The target is the molybdopterin synthase sulfur carrier subunit from Alphaproteobacteria: MITCVYFAWVREGIGCESETIAPPADCTSLADIIHWLKGQSPGHHRVLADPSALRFAINLDHATLESPIREGDELAIFPPITGG

The starting design is a 94-residue minibinder: HSIKEELEELIERNEEMFRKFGLDYLYNKIMEAVDSGDLEGMEEVMEELEYIKKEASKDDDEDSKRFVDIIEMILFLVKMYYKEVKKEKEKAKQ

A model of the two together, with the target as the first chain:
């Protein structure tokens, strides 16, 4: 189980503040999780279509699409504040 | 941009909202703790932000909802920055 936390327009587009997900066991990187999440609803697909427009954190540490993700992790998805 | 820079920008962009809710003191406290990397100050700020989030969540009006969203993002970024500064200070003691 992985806990996802969403902020700002990510929250609005997905439609919830947080959710607990049970992705397939072969989803071991953040990229895998994002790809799987895009299939969960039209809101997920729309918000996550361009991951370069987003910031990610795993357990409060900055994360990239190559970052490993494990059972029990907390994934935060939020927009960049400064546009960088 | 660093977590510090993004956090400061988010707080500064929302100064009017803090003033609207009578929280200028908290705005200043957050900015001071972040600017100086004051771990104890950030801990106090996190506790105050949690309390304000809870209280503002009791209102359903649009301004209160927007303020809660802003507070949650600030709180999250403060937590990230706190962790970063704590790691840096622990590494410096080696």
């Amino acid at each position: 189980m992985i806990t996802c936390v969403y902020f700002a327009w990510v929250r609005e587009g997905i439609g919830c503040e947080s959710e607990t997900i049970a992705p397939p066991a072969d989803c071991t990187s953040l990229a895998d999780i994002i790809h799987w999440l895009k299939g969960q609803s039209p809101g997920h697909h729309r918000v996550l279509a361009d991951p370069s427009a987003l910031r990610f954190a795993i357990n409060l540490d900055h994360a990239t699409l190559e970052s490993p993700i494990r059972e029990g992790d907390e994934l935060a998805i939020f927009p960049p504040i400064t546009g960088g | 941009h660093s977590i510090k820079e993004e956090l400061e920008e988010l707080i500064e962009r929302n100064e009017e909202m803090f003033r609207k809710f009578g929280l200028d003191y908290l705005y200043n406290k957050i900015m001071e703790a972040v600017d100086s990397g004051d771990l104890e100050g950030m801990e106090e700020v996190m506790e105050e932000l949690e309390y304000i989030k809870k209280e503002a969540s009791k209102d359903d009006d649009e301004d209160s909802k927007r303020f809660v969203d802003i507070i949650e993002m600030i709180l999250f970024l403060v937590k990230m920055y706190y962790k970063e500064v704590k790691k840096e200070k622990e590494k410096a003691k080696q």

The site centers on a hydrophobic patch of the target, formed by Phe7, Ala57, Leu60, Ala76 and Phe78. Arg11, Glu17, Arg55 and Asp61 add charge, and the tail runs from Ile81 to Gly84. The binder's fourth helix covers the patch while its first meets the tail. All structures and binding effects here are computed and await experimental confirmation.

Each variant is built on, and compared with, the best design so far, called the reference.

## Variant 1: E6K+E72R

Binder Glu6 forms a salt bridge with target Arg55 and touches the tail. Binder Glu72 pairs with target Arg11 but lies near Glu17. Were the binder to take on both mutations, the predicted result would be no real change in binding.

Arg72 pairs with target Glu17, touches Phe7 and hydrogen-bonds to the Tyr6 and Glu17 backbones, though it lies near Arg11. Lys6 faces the like charge of target Arg55. Gains and losses may cancel, and the starting design remains the reference.

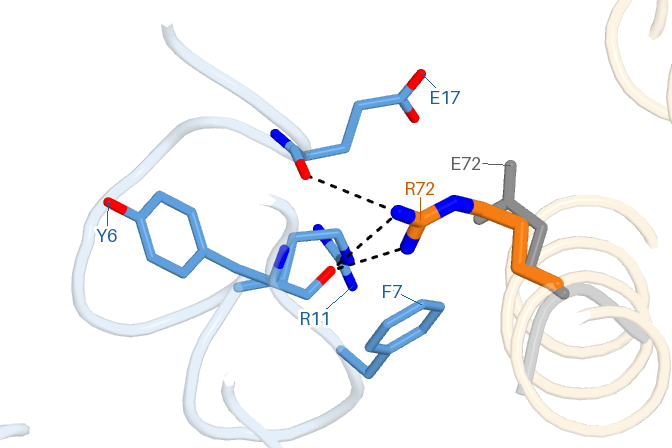
E72R beside target Tyr6, Phe7, Arg11 and Glu17, with the old side chain gray, the new one orange and the target's residues blue. Throughout, dashed lines are the polar contacts of just the one model drawn; the discussion ignores those that don't recur across predictions.

## Variant 2: L10Y+R13I+M73W

Binder Leu10 rests on target Ile81, Arg13 hydrogen-bonds to that residue's backbone, and Met73 touches target Phe7, Phe78, Pro79 and Ile81. This variant is predicted to bind about as well as the reference.

Tyr10 keeps its contact and Trp73 adds target Ala8, but Ile13 loses the hydrogen bond. The extra bulk brings no evident net gain, and nothing is kept.

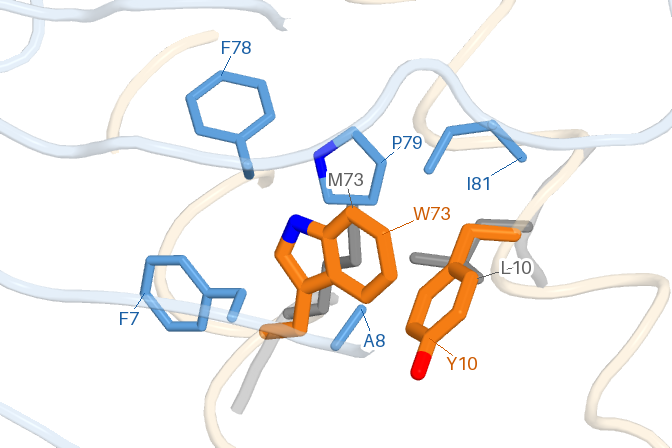
M73W and L10Y with target Phe7, Ala8, Phe78, Pro79 and Ile81.

## Variant 3: F76L

Binder Phe76 spans the patch, touching target Phe7, Ala57, Leu60, Ala76 and Phe78. With leucine here, predicted recognition of the target improves.

Leu76 reaches only target Phe7, Ala76 and Phe78, but binder Leu77 now meets Ile81, and binder Met80 meets Phe78. A smaller hydrophobic side chain may let the whole helix settle better. F76L enters the reference.

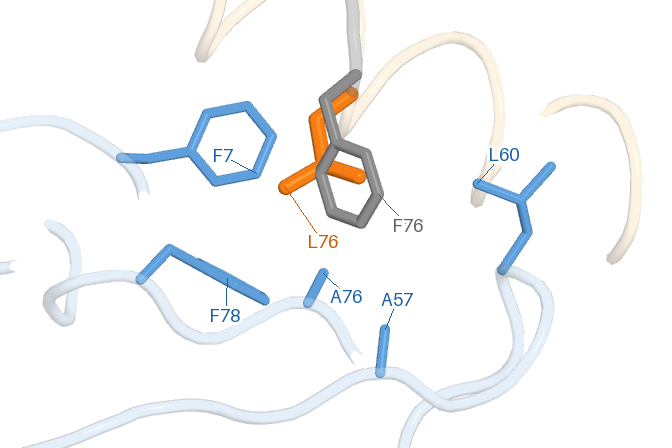
F76L among target Phe7, Ala57, Leu60, Ala76 and Phe78.

## Variant 4: R13T+E72R

Binder Arg13 now hydrogen-bonds to the backbone of target Thr82, while Glu72 touches target Phe7 and pairs with Arg11. In the model, this mutant looks like an improvement.

Thr13 has no lasting contact, whereas Arg72 again engages target Glu17, Phe7 and the Tyr6 backbone. Arginine's reach and multiple hydrogen-bond donors plausibly suit this spot, although neither mutation is tested alone. Both are carried forward.

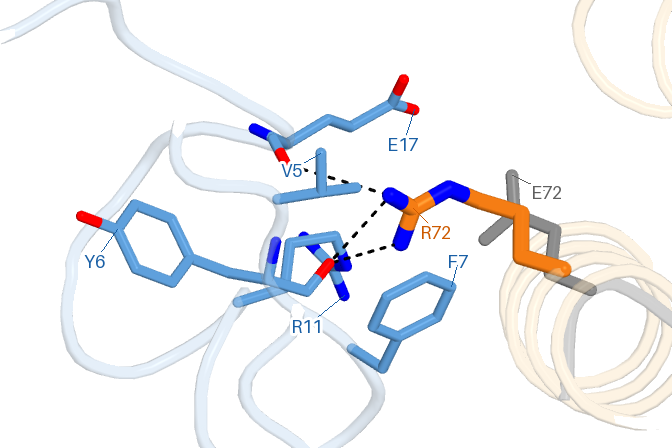
E72R with target Tyr6, Phe7, Arg11 and Glu17.

## Variant 5: M73L+K87R+K89V

Binder Met73 sits between the target's patch and tail, Lys87 pairs with target Asp61, and Lys89 makes no regular contact. Scoring this variant predicts better binding.

Leu73 keeps target Phe7, Phe78 and Ile81 but drops Pro79. Arg87 preserves the salt bridge, and Val89 stays off the interface. These contacts do not explain the gain. All three join the reference.

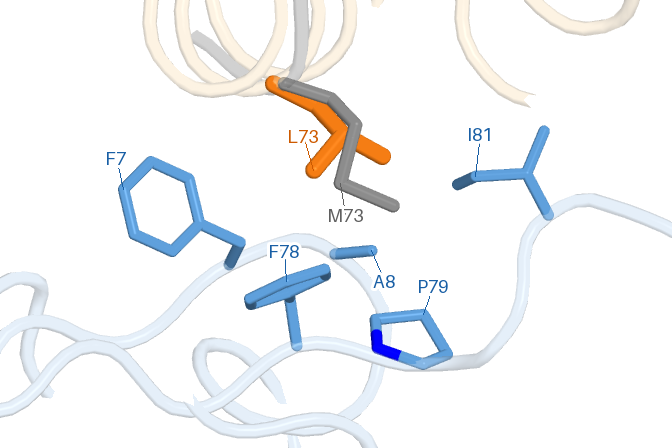
M73L near target Phe7, Phe78, Pro79 and Ile81.

## Variant 6: E9N

Binder Glu9 lies against target Ile81 and Thr82. Were it to become asparagine, predicted binding would hardly change.

Asn9 touches target Gly83 instead, apparently an even trade. The reference stands.

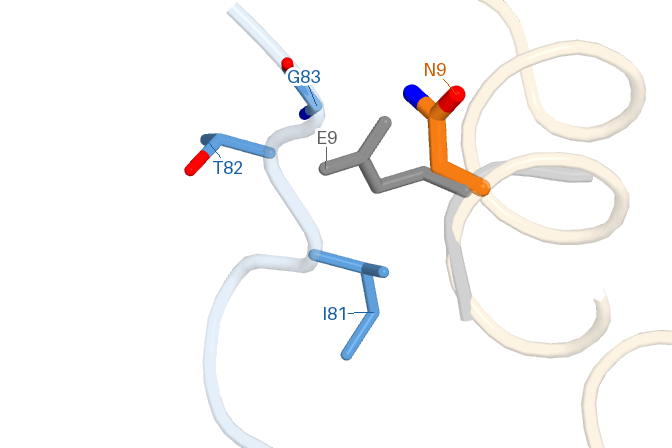
E9N beside target Ile81, Thr82 and Gly83.

## Variant 7: E9N+K86R

The same mutation at the tail is paired with one at binder Lys86, which has no stable target contact. The variant is expected to bind about as avidly as the reference.

Asn9 again moves to target Gly83, and Arg86 finds no partner. Neither is adopted.

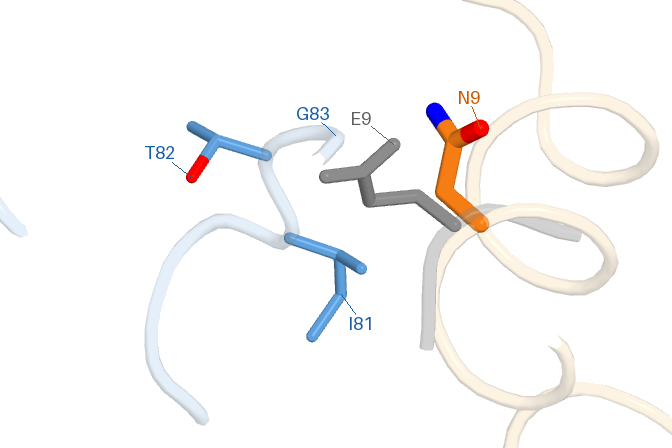
E9N, from the double mutant, with target Ile81, Thr82 and Gly83.

## Variant 8: D69Y

Binder Asp69 forms a salt bridge with target Arg11. With tyrosine here, modelled recognition is poorer than in the reference.

Tyr69 leans on target Ala8 and Glu12, but this packing probably cannot repay the lost charge pair. Asp69 stays.

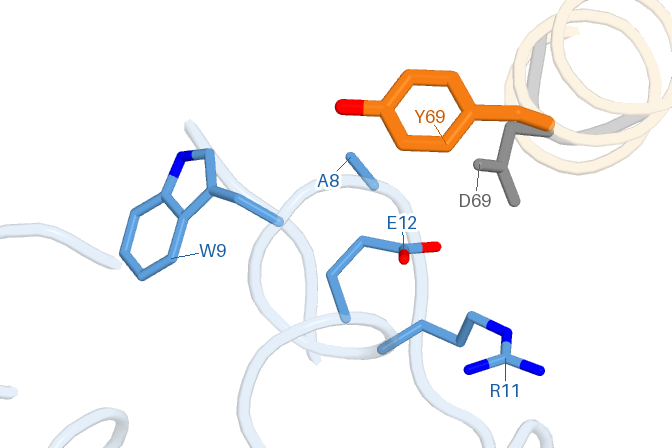
D69Y near target Ala8, Arg11 and Glu12.

## Variant 9: H1L+D69Y

Binder His1 touches target Thr82, and Asp69 pairs with target Arg11. This mutant looks like a step backward in predicted binding.

Leu1 keeps its contact, and Tyr69 adds a hydrogen bond to the backbone of target Trp9. The missing salt bridge remains the likely cost, and both mutations are dropped.

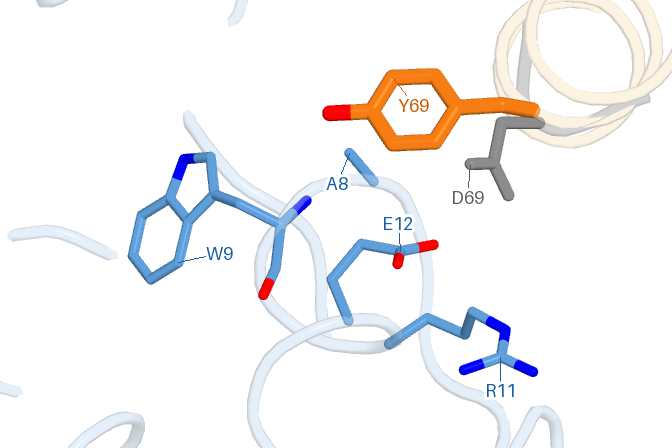
D69Y with target Ala8, Trp9, Arg11 and Glu12.

## Variant 10: E6D+R72K+L76Q

Binder Glu6 pairs with target Arg55, Arg72 engages Glu17 and the Tyr6 backbone, and Leu76 sits in the patch. The calculations predict poorer binding for this variant.

Asp6 and Lys72 retain their salt bridges, but Lys72 loses the backbone hydrogen bond, and Gln76 touches only target Phe7. A polar amide probably suits the patch badly, though the effects cannot be separated. The reference is unchanged.

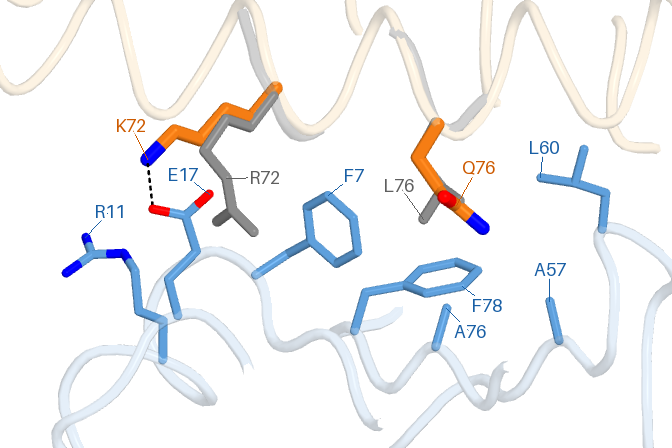
R72K and L76Q with target Phe7, Glu17, Ala76 and Phe78.

## Variant 11: E6M

Binder Glu6 contacts target Arg55 and Ile81. Were methionine to replace it, the expected result would be similar binding.

Met6 keeps Ile81 and gives up the salt bridge, which therefore seems dispensable. With no gain, Glu6 stays.

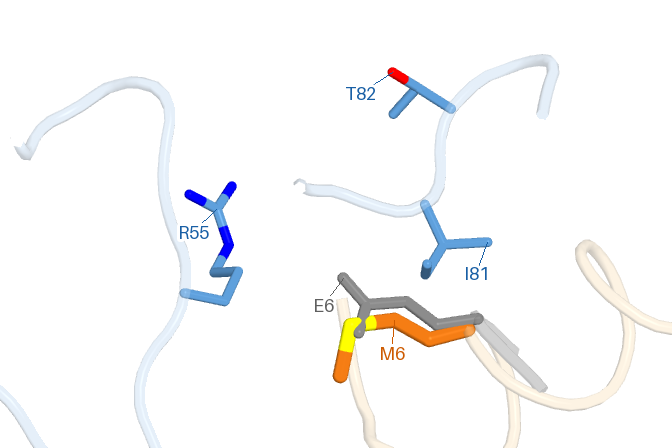
E6M beside target Arg55, Ile81 and Thr82.

## Variant 12: E6M+E9N

Both binder glutamates touch target Ile81, with Glu6 also reaching Arg55 and Glu9 reaching Thr82. This variant is expected to bind much as the reference does.

Met6 stays on target Ile81, while Asn9 meets Thr82 and Gly83. Neither negative charge appears essential, and the reference holds.

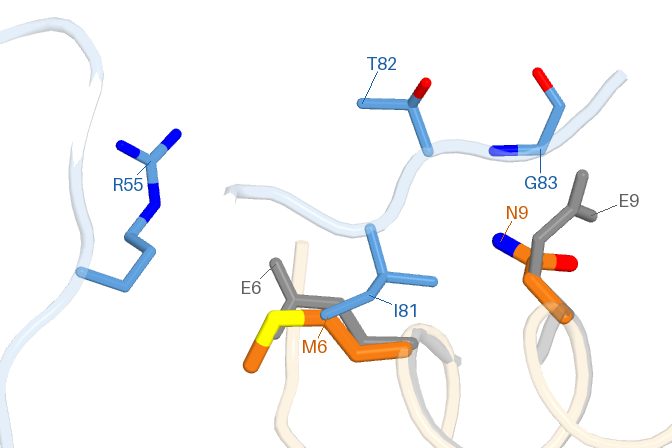
E9N and E6M with target Arg55, Ile81, Thr82 and Gly83.

## Variant 13: L10K+R72Y

Binder Leu10 rests on target Ile81, and Arg72 bonds to Glu17 and the Tyr6 backbone. In this variant, predicted recognition is far poorer.

Lys10 only grazes the tail. Tyr72 hydrogen-bonds to target Glu17 but loses the salt bridge and the Tyr6 bond. Although binder Lys53 picks up Glu17, Leu73 loses target Phe7 and Ile81, and Leu77 also leaves Ile81. The pair seems to unsettle the hydrophobic packing and is discarded.

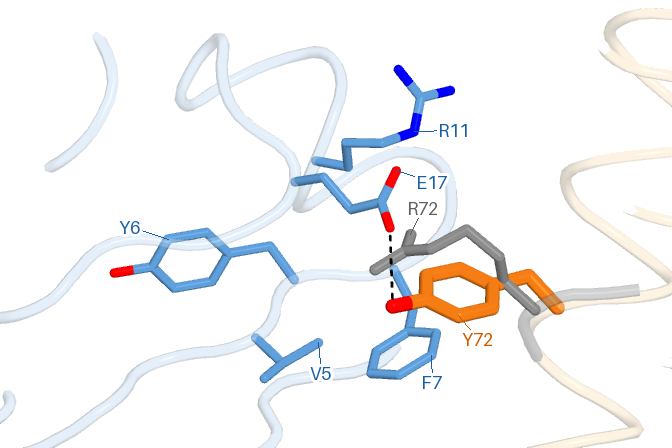
R72Y near target Tyr6, Phe7, Arg11 and Glu17.

## Variant 14: H1Q

Binder His1 lies against target Thr82. In the model, the glutamine mutant looks like a wash.

Gln1 makes the same contact, suggesting a tolerant chain end. The reference keeps His1.

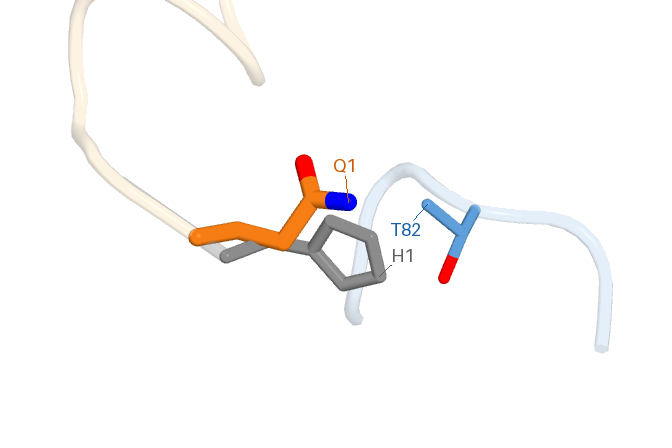
H1Q beside target Thr82.

## Variant 15: D69Q+L73M+L76F+M80L

Binder Asp69 pairs with target Arg11, Leu73 and Leu76 share Phe7 and Phe78, and Met80 touches Ala57, Leu60, His62 and Phe78. Scoring the four mutations predicts poorer binding.

Gln69 swaps the salt bridge for hydrogen bonds to target Arg11 and Glu17. Phe76 gains target Leu60, but Met73 loses Phe78 and Leu80 retains only Leu60. Lost charge and thinner packing may both contribute. None is kept.

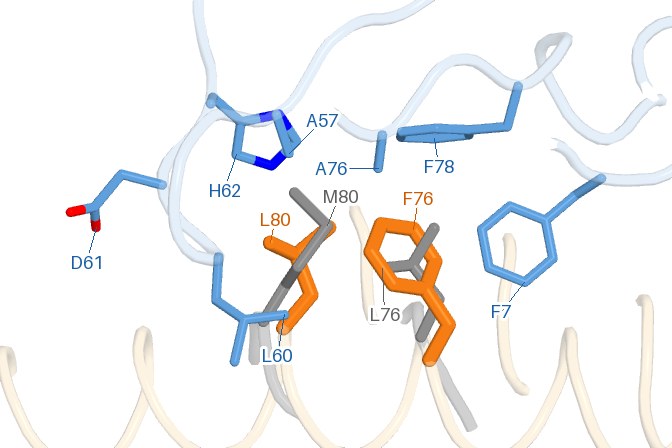
L76F and M80L with target Phe7, Ala57, Leu60, His62 and Phe78.

## Variant 16: S36N+D59S+R72E+L76F

Binder Ser36 and Asp59 are off the interface, while Arg72 engages target Glu17 and Tyr6, and Leu76 occupies the patch. Were the binder to take on these mutations, the predicted result would be a large loss of binding.

Asn36 and Ser59 gain no contacts. Glu72 regains target Arg11 but faces Glu17 and loses the Tyr6 bond. Phe76 spreads across the patch while binder Leu73 and Leu77 lose target Ile81. Undoing two adopted mutations is the probable cause, and the reference stands.

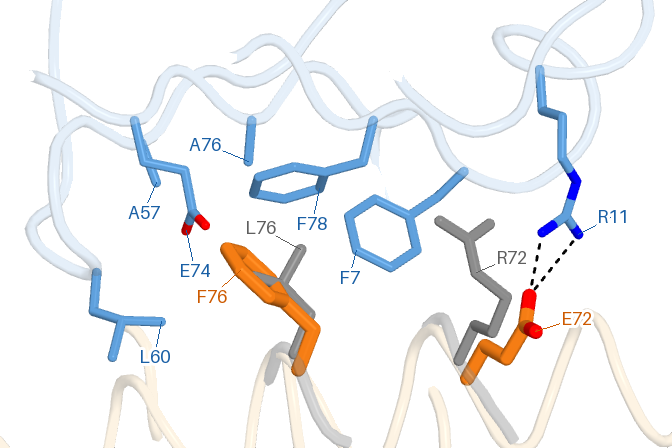
L76F and R72E with target Phe7, Arg11, Ala57, Leu60 and Phe78.

## Variant 17: H1Q+E9N+T13N+A56V

Binder His1 and Glu9 touch the target's tail, while Thr13 and Ala56 have no lasting contact. This variant is predicted to bind more avidly than the reference.

Asn13 hydrogen-bonds to the backbone of target Thr82, and Asn9 touches Thr82 and Gly83. Gln1 and Val56 sit off the interface, and binder Leu77 loses target Ile81. H1Q and E9N were each neutral alone, so the new hydrogen bond is a plausible but unproven explanation. All four are kept.

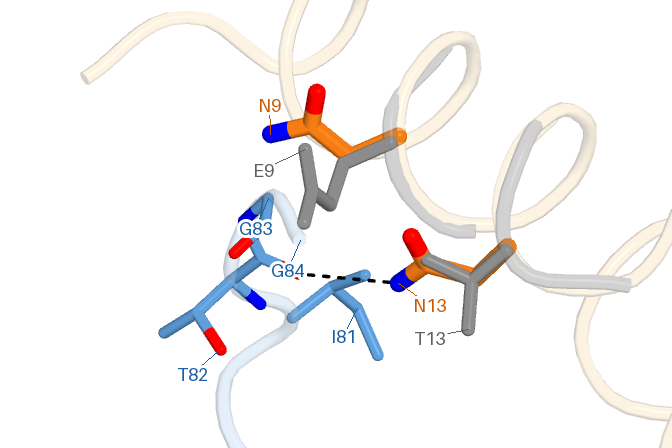
E9N and T13N along target Ile81, Thr82, Gly83 and Gly84.

## What this target wants

Variant 17 is the best design overall, with a confidently modelled interface and far better predicted binding than the start: QSIKEELENLIENNEEMFRKFGLDYLYNKIMEAVDSGDLEGMEEVMEELEYIKKEVSKDDDEDSKRFVDIIRLILLLVKMYYKEVKREVEKAKQ

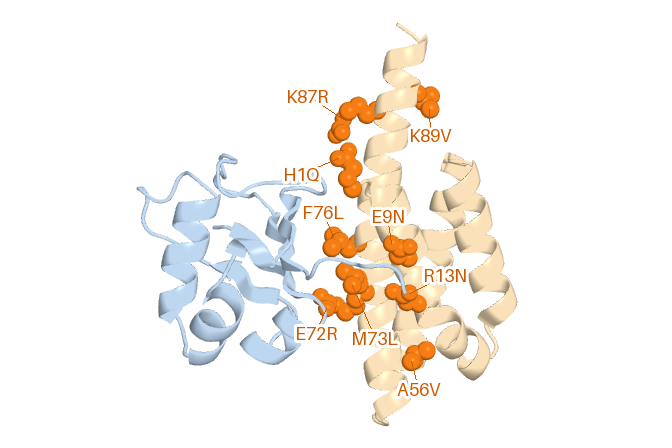
The final complex, with the target pale blue, the binder pale orange and side chains that differ from the start as orange spheres.

The predictions favor medium-sized hydrophobic side chains on the binder's fourth helix, with Leu73, Leu76, Leu77 and Met80 covering the patch around target Phe7 and Phe78. Leucine over phenylalanine at position 76 is the one gain traced to a single mutation.

Around this core, they favor complementary charges: binder Asp69 for target Arg11, Arg72 for Glu17 and the Tyr6 backbone, and Lys83 and Arg87 for Asp61. Along the tail, the best model places binder Leu10 on target Ile81 and Asn13 at the Thr82 backbone, while binder positions 1, 6 and 9 are tolerant.

The clearest thing to avoid is trading away the Asp69 salt bridge. On evidence from combined mutations only, the predictions also disfavor replacing Arg72, shortening Met80, or putting glutamine at 76 or lysine at 10.